# Side-chain swaps in a nanobody against an Alkalibacillus HPr domain-containing protein

The site on this target, an HPr domain-containing protein from Alkalibacillus, posed a mixed chemical problem. Its helices exposed tyrosine, leucine and methionine among polar residues, while a neighboring helix and loop were rich in carboxylates. A binder had to cover nonpolar surface while accommodating charges that are costly to remove from water.

Target sequence: MKEIYTETIQLENQLTMYEILSLHEYSQTVDGDFYFITEHGVVAPRNLPKLVSTFLTLDETSELKVVIEGYDVNQIFTDIKECIKEEEAEKVALV

Starting nanobody: QVQLQESGGGLVQAGGSLRLSCAASGNISYLLPMGWYRQAPGKEREFVAAITYEGYTNYADSVKGRFTISRDNAKNTVYLQMNSLKPEDTAVYYCASKPRRYWGQGTQVTVSS

Predicted structure:
């Protein structure tokens, strides 16, 4: 059964084009759906032009709300956080 | 299942150049950002460089201006051109996908003075 989860992310810095593209590219491969609710409105990550314009105009301290729908919503949330923040390798993706 | 295979490591004198390759195989992961990480003996693994499928790049400060990441999406291969190598660049270099960070086995780069 699909689940719906809403979580909040506190941005500490404005997202780079690298991070925005990482979100867009991840959204095309995920088994599920997610979108962001921002001070500039709602944006789906598959809409690259709107994703870019929205995230480049957000204040660097903005609160970002993400809505996730799918079968593994906790993993999807973890993946979204990895796209937004460059993760140091010490704990990530051990085989 | 994603498999990553690094190549191109070796021994080189300081100031020299090497080019690393990472060939990706398996399903669907080729559409994701790919990156290079390195680990020197006794140290934590550190980020080196990454590139999105669309070609946007991110570099660690320690390698900016010396290293260039690129990709050939038709071959599912990511490259790291390393110029002006320093002994401090000596490490095992790992290729990884992002997120979920599938890892290759690593390739040794040794820079002698």
């Amino acid at each position: 059964m699909k689940e719906i989860y809403t979580e909040t992310i506190q941005l500490e810095n404005q997202l780079t084009m690298y991070e925005i593209l990482s979100l867009h590219e991840y959204s095309q491969t995920v088994d599920g759906d997610f979108y962001f609710i921002t001070e500039h409105g709602v944006v789906a990550p598959r809409n690259l032009p709107k994703l870019v314009s929205t995230f480049l105009t957000l204040d660097e301290t903005s609160e970002l709300k993400v809505v996730i729908e799918g079968y593994d919503v906790n993993q999807i949330f973890t993946d979204i956080k990895e796209c937004i923040k460059e993760e140091e390798a010490e704990k990530v993706a051990l085989v | 299942q994603v498999q990553l295979q690094e190549s191109g490591g070796g021994l080189v004198q300081a100031g020299g150049s090497l080019r690393l390759s990472c060939a990706a195989s398996g399903n669907i992961s080729y559409l994701l950002p790919m990156g290079w990480y390195r680990q020197a003996p006794g140290k934590e693994r550190e980020f080196v460089a990454a590139i999105t499928y669309e070609g946007y790049t991110n570099y660690a400060d320690s390698v900016k201006g010396r290293f260039t990441i690129s990709r050939d999406n038709a071959k599912n291969t990511v490259y790291l051109q390393m110029n002006s190598l320093k002994p401090e660049d000596t490490a095992v270099y790992y290729c990884a996908s992002k997120p979920r960070r599938y890892w290759g086995q690593g390739t040794q780069v040794t820079v002698s003075s």

All structures and binding outcomes here were computational predictions, and none was measured. Numbering runs sequentially along each chain, without an antibody scheme. Each mutant was compared with the parent sequence, meaning the best design at that point.

1. T52I replaced a CDR2 threonine that rested against target Y18 and L21. The mutant was predicted to engage the target far less tightly than the parent sequence, and T52 stayed. No reliable bound arrangement emerged, so the cause was uncertain, although added bulk or loss of the hydroxyl could have contributed.

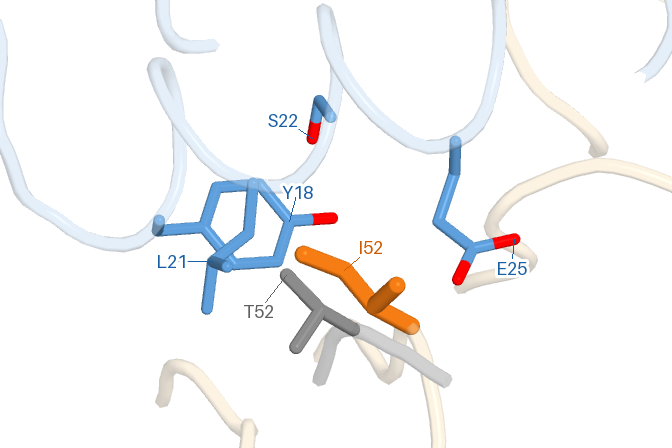
T52I is shown near target Y18, L21, S22 and E25, with the old side chain gray, the new one orange and target residues blue. Only one of the repeated predictions is pictured each time, with dashes for its possible hydrogen bonds; the text counts only contacts that most of the models share.

2. R101H changed a CDR3 arginine that only grazed target E82, E87 and V92. Given this swap, the model expected essentially unaltered binding, and R101 was retained. Histidine made no persistent contact, suggesting that this peripheral position contributed little.

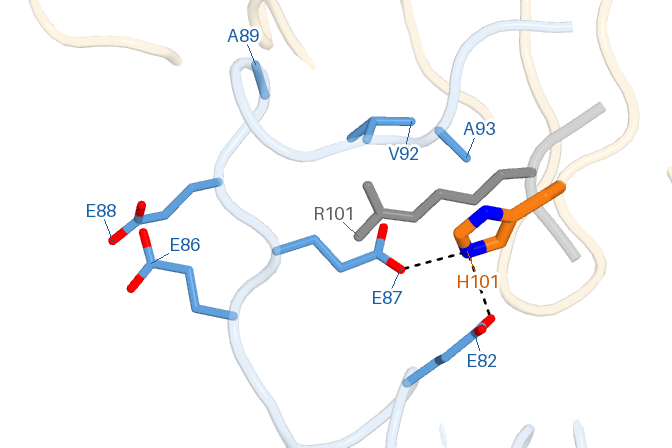
R101H is shown with target residues including E82, E87 and V92.

3. K98G removed a CDR3 lysine that hydrogen-bonded to the backbone of target E82. The swap was predicted to strongly disfavor complex formation and was dropped. The nanobody could not be placed with confidence, perhaps because glycine gave up both reach and positive charge beside an acidic surface.

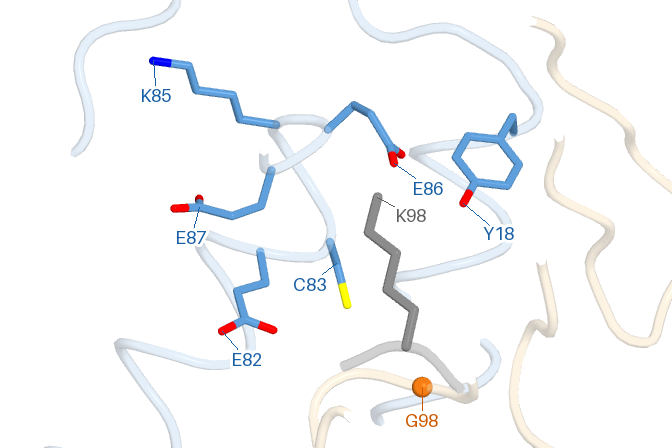
K98G is laid onto the parent sequence's pose near target E82, K85 and E87.

4. T52W put tryptophan where threonine touched target Y18 and L21. It yielded a binder computed to grip less firmly than the parent sequence, which was kept. The model found no convincing complex, and the indole may have been too large for the space.

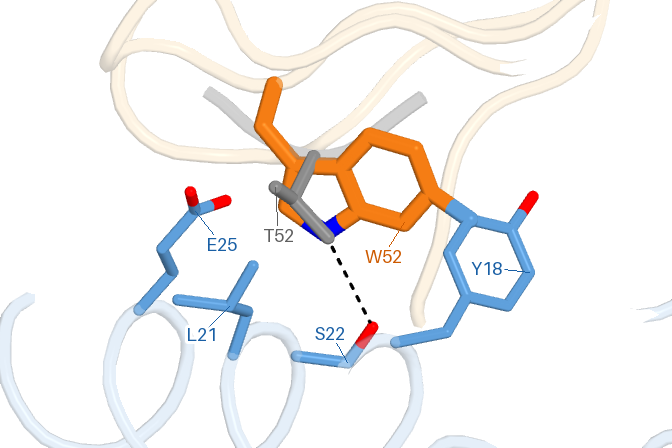
T52W is shown beside target Y18, L21, S22 and E25.

5. E54G removed a CDR2 glutamate that lay against target L21 and bonded through its backbone to target E25. Carrying this swap, the binder was expected to attach more firmly, and it became the parent sequence. The backbone hydrogen bond survived, while binder L32 gained contact with target Y26 and binder Y37 with target E87. Glycine may have eased the loop's turn, with relief of repulsion from target E25 a possible further benefit.

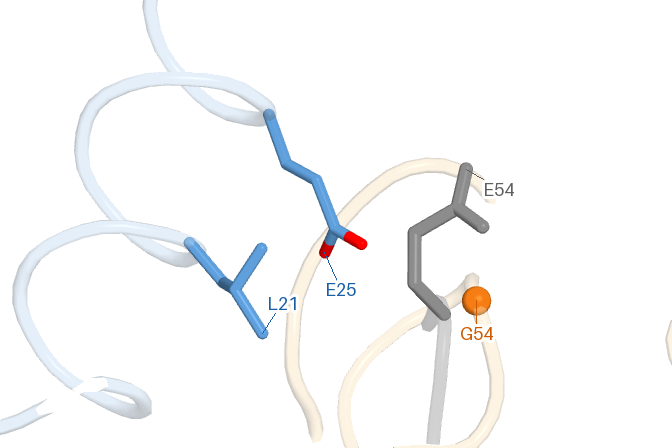
E54G is shown with target L21 and E25.

6. Y53F took the hydroxyl from a CDR2 tyrosine whose backbone hydrogen-bonded to target E25. The mutant was predicted to engage about as tightly as the parent sequence and was not adopted. Phenylalanine preserved the bond, so the hydroxyl appeared dispensable.

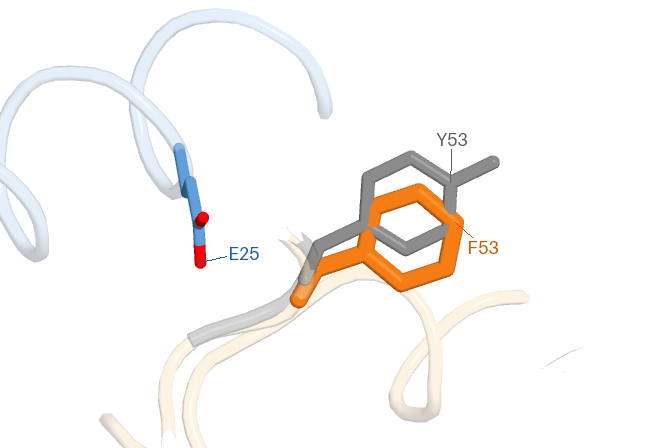
Y53F is shown next to target E25.

7. T52F introduced a phenyl ring where threonine met target Y18 and L21. The model expected greatly diminished binding, and the swap was discarded. No dependable pose resulted, possibly because a rigid ring could not fit where a small polar residue had approached the helix.

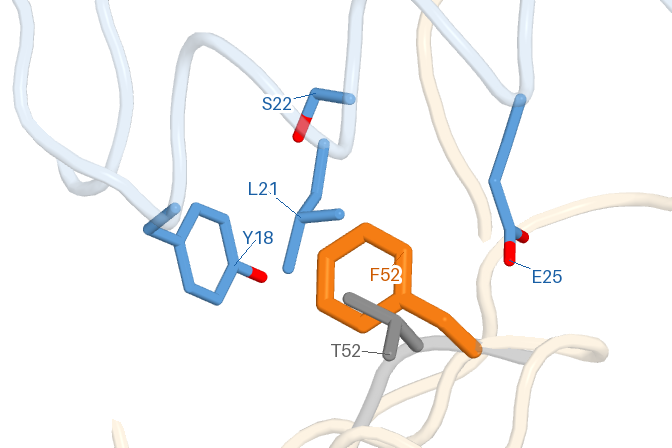
T52F is shown near target Y18, L21, S22 and E25.

8. L32V shortened a CDR1 leucine that leaned on target Y26 and T29. Predicted complex formation was largely unaffected, and L32 stayed. Valine had no lasting contact, and the pose shifted: binder P33, Y37 and T52 lost packing against target E25, E87 and L21, respectively. Binder K98 gained a hydrogen bond to the target K85 backbone, and binder P99 and R100 settled against target C83 and D79. These changes may have offset one another.

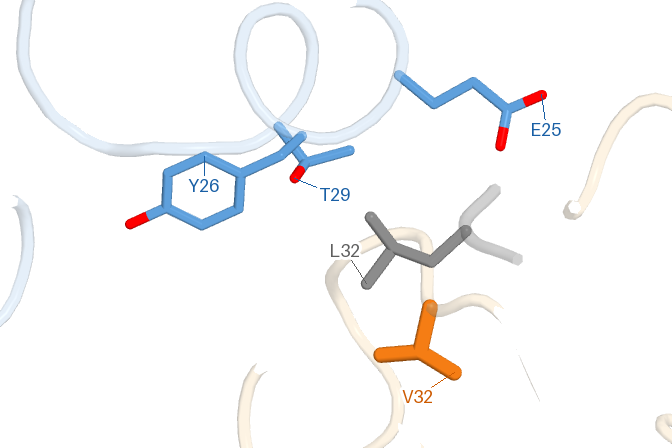
L32V is shown with target E25, Y26 and T29.

9. K98R replaced the lysine that bonded to the target E82 backbone and, by then, formed a salt bridge with target E87. The resulting binder had a firmer predicted grip and became the parent sequence. Arginine kept both interactions, added a hydrogen bond to the target K85 backbone and lay against target K85 and E87. Its broad guanidinium group probably served several acceptors at once. The pose also moved, bonding binder T52 to target E25 and bringing binder P99 and R100 against target C83 and Q75. Binder P33, Y37 and T52 lost the same packing as in mutant 8.

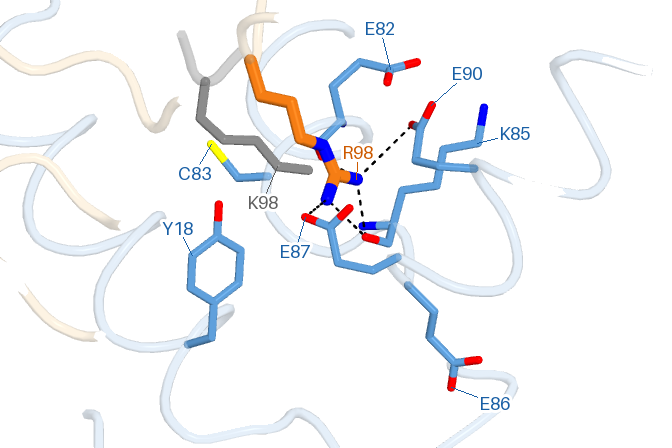
K98R is shown with target residues including E82, K85 and E87.

10. R98E reversed the charge of the arginine that held target E82, K85 and E87. This binder was expected to attach far less firmly, so R98 remained. No credible complex was modelled, consistent with repulsion from the acidic loop and the loss of hydrogen-bond donors.

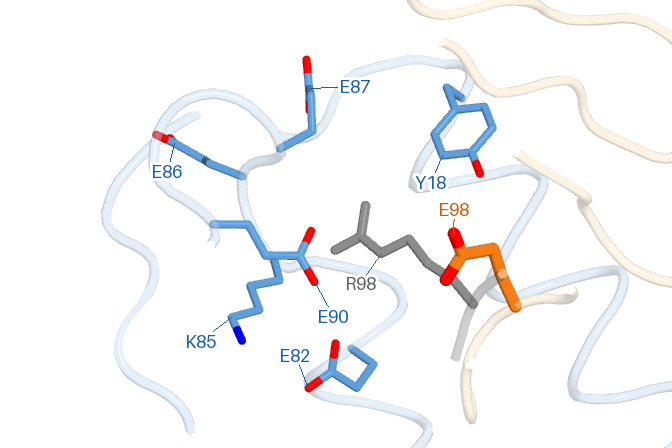
R98E is shown near target E82, K85, E86 and E87.

11. N58D placed a charge on a CDR2 residue that contacted target Y18. The mutant was predicted to engage less tightly than the parent sequence and was set aside. Aspartate kept that contact, so the contacts did not explain the loss, though repulsion from nearby target E87 was possible.

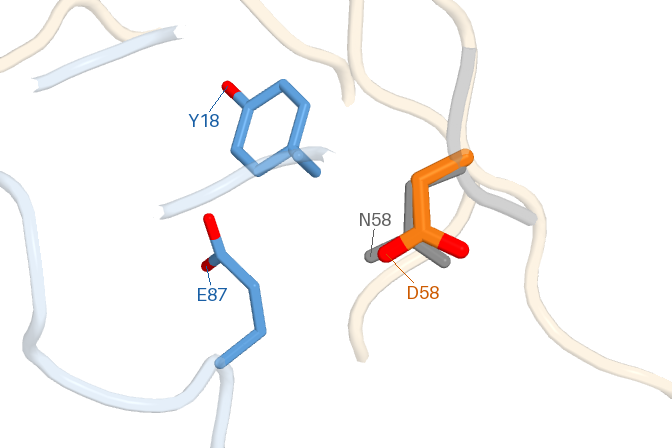
N58D is shown with target Y18 and E87.

12. R98H substituted histidine for the arginine spanning target E82, K85 and E87. The model expected sharply diminished binding, and arginine was kept. Histidine bonded to the target E82 backbone and touched target E82 and C83, but missed K85 and E87. Binder Y37 and F47 also lost target E87, although binder Y30 gained target V30. A shorter, mostly neutral side chain apparently could not secure the loop.

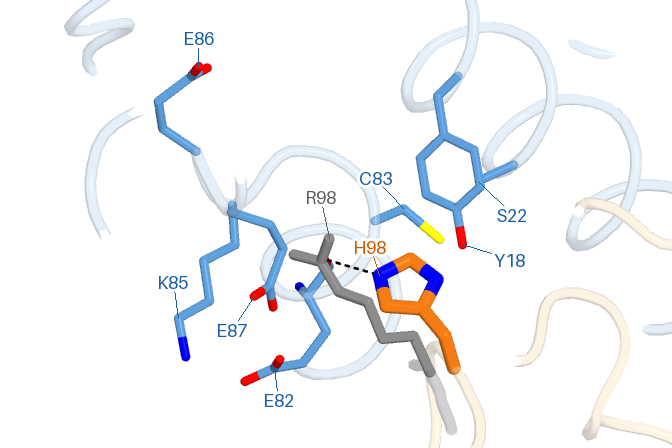
R98H is shown near target E82, C83, K85 and E87.

13. R98N put a short amide in place of the same arginine at target E82, K85 and E87. The swap was computed to heavily disfavor complex formation and was dropped. Asparagine instead touched and hydrogen-bonded to target E86. Binder Y37 moved its bond from target E87 to the E86 backbone, while binder N58 bonded to target E87. These neutral partners probably could not replace arginine's salt bridge and backbone bonds.

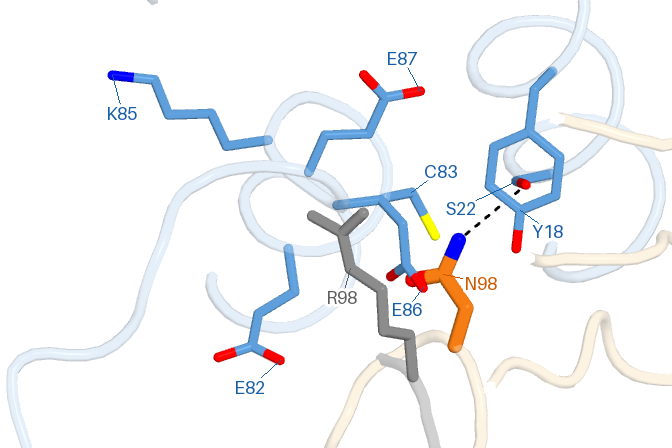
R98N is shown near target E82, K85, E86 and E87.

14. G54N restored a side chain where glycine's backbone bonded to target E25. It yielded a much weaker predicted grip, and G54 stayed. The bond persisted, leaving no explanation in the contacts. Since neutral asparagine also fared worse than glycine, space or backbone freedom seemed more important here than charge alone.

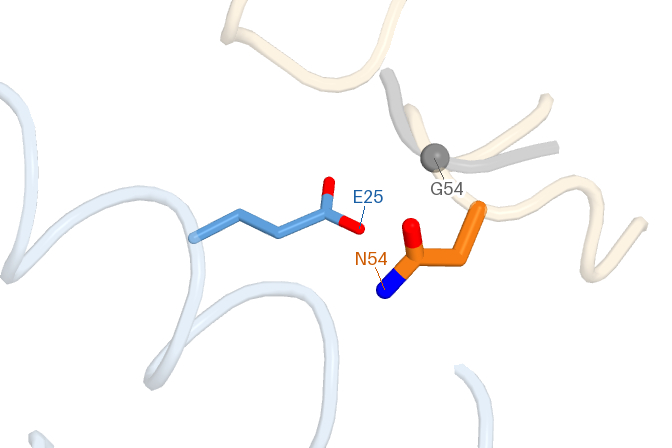
G54N is shown beside target E25.

15. R100K changed a CDR3 arginine that lay along target Q75 and D79 and formed a salt bridge with the latter. The binder was expected to attach less firmly, and R100 was retained. Lysine instead touched target E82 and paired with target E87. Binder Y37 gained packing against target E87, but binder T52 lost its bond to target E25 and binder R98 its packing against target K85. Positive charge alone appeared insufficient to preserve the arrangement.

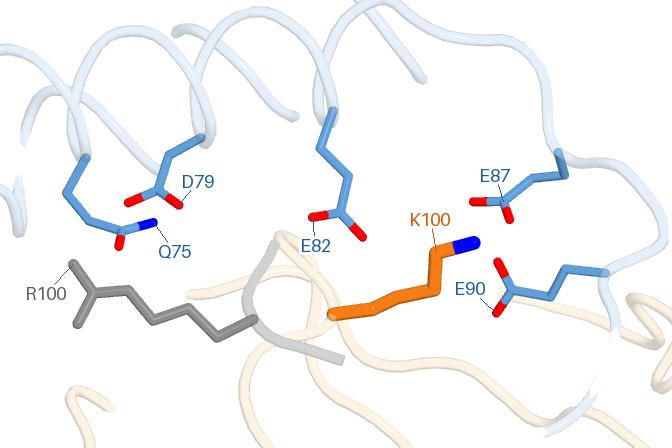
R100K is shown with target Q75, D79, E82 and E87.

16. P33Q replaced a CDR1 proline that only brushed target Y18 and S22. The mutant was predicted to engage more tightly and became the parent sequence. Glutamine nestled against both residues and hydrogen-bonded to target E25, while binder Y30 gained contact with target V30. The flexible amide probably filled underused space and gave the carboxylate another partner.

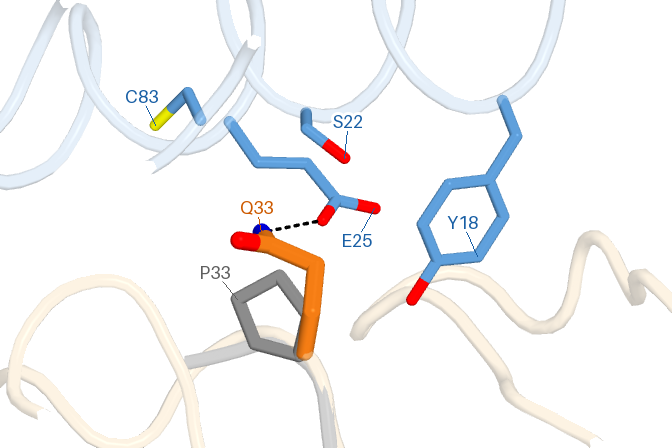
P33Q is shown with target Y18, S22, E25 and C83.

17. Q33Y exchanged the glutamine contacting target Y18, S22 and E25 for tyrosine. The model expected severely diminished binding, so Q33 stayed. No trustworthy bound structure emerged, suggesting that the space could not accept an aromatic ring.

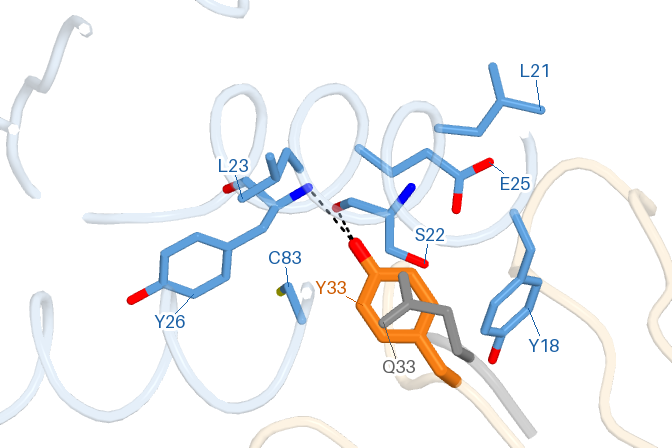
Q33Y is shown near target Y18, S22, E25 and Y26.

18. T52S removed a methyl group from the threonine that touched target Y18 and bonded to target E25. The swap was predicted to strongly disfavor complex formation and was discarded. Serine kept both contacts, but binder Q33 switched its hydrogen bond from target E25 to S22. The methyl may have helped organize this cluster, although the contacts only partly explained so large a loss.

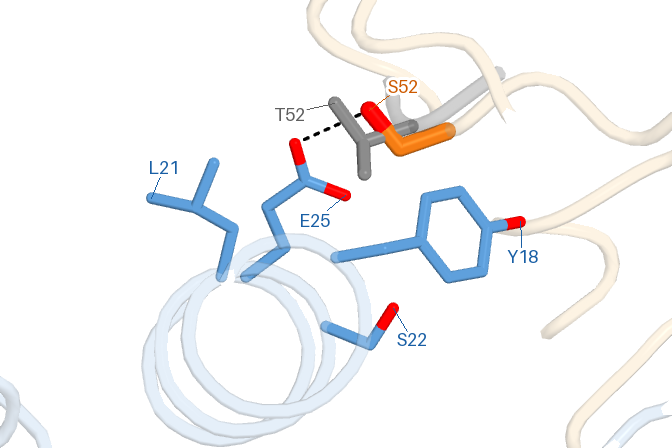
T52S is shown beside target Y18, L21, S22 and E25.

19. Y53D replaced the tyrosine whose backbone bonded to target E25. Carrying aspartate, the binder was expected to attach less firmly, and Y53 stayed. The backbone bond held, but binder Q33 traded its bond with target E25 for bonds to target Y18 and S22. A carboxylate near target E25, or loss of the ring, may have disturbed that network.

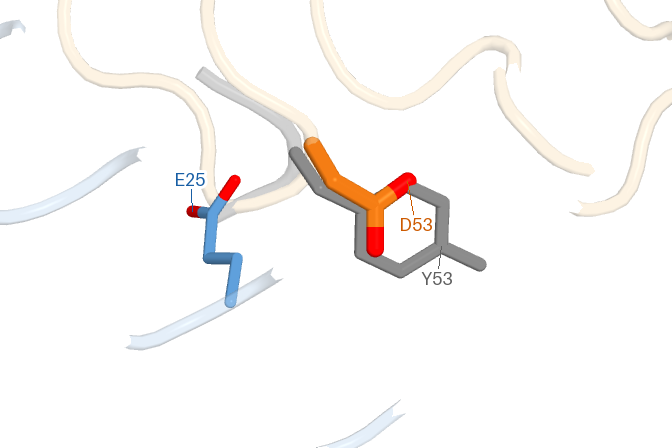
Y53D is shown next to target E25.

The best design combined P33Q, E54G and K98R. It was predicted to bind far better than the starting nanobody, with a confidently modelled interface.

Final sequence: QVQLQESGGGLVQAGGSLRLSCAASGNISYLLQMGWYRQAPGKEREFVAAITYGGYTNYADSVKGRFTISRDNAKNTVYLQMNSLKPEDTAVYYCASRPRRYWGQGTQVTVSS

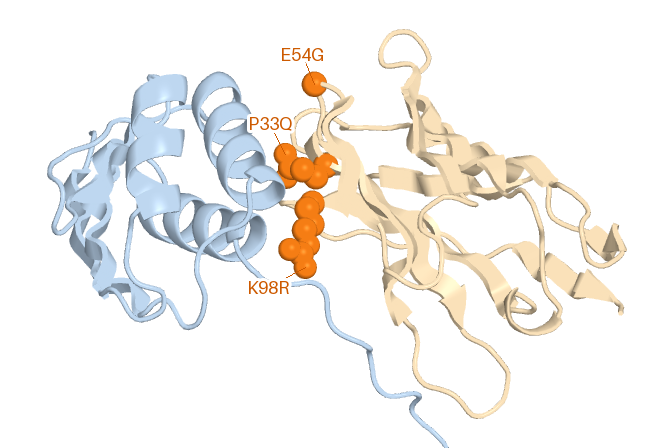
The final complex is shown with the target pale blue, the binder pale orange and side chains that differ from the start as orange spheres.

The predictions favored a binder that held two regions of the target. On the first helix, target E25 received hydrogen bonds from binder Q33, T52 and the backbones of Y53 and G54. Binder A50, Y56 and N58 helped cover target Y18, while binder Y30 and L32 met target Y26. The preferred binder residues were glutamine at 33, threonine at 52, an aromatic ring at 53 and glycine at 54. Along the acidic helix and loop, the predictions favored arginines at binder 98, for target E87 and the E82 and K85 backbones, and at binder 100, for target D79. Framework Y37 and F47 added contacts with target E87.

Binder positions 32 and 101 each tolerated the one swap tried. The predictions argued against acidic residues at binder 53, 54, 58 and 98, short side chains at 98, lysine in place of arginine at 98 or 100, tyrosine at 33, asparagine at 54, and either enlarging or trimming T52.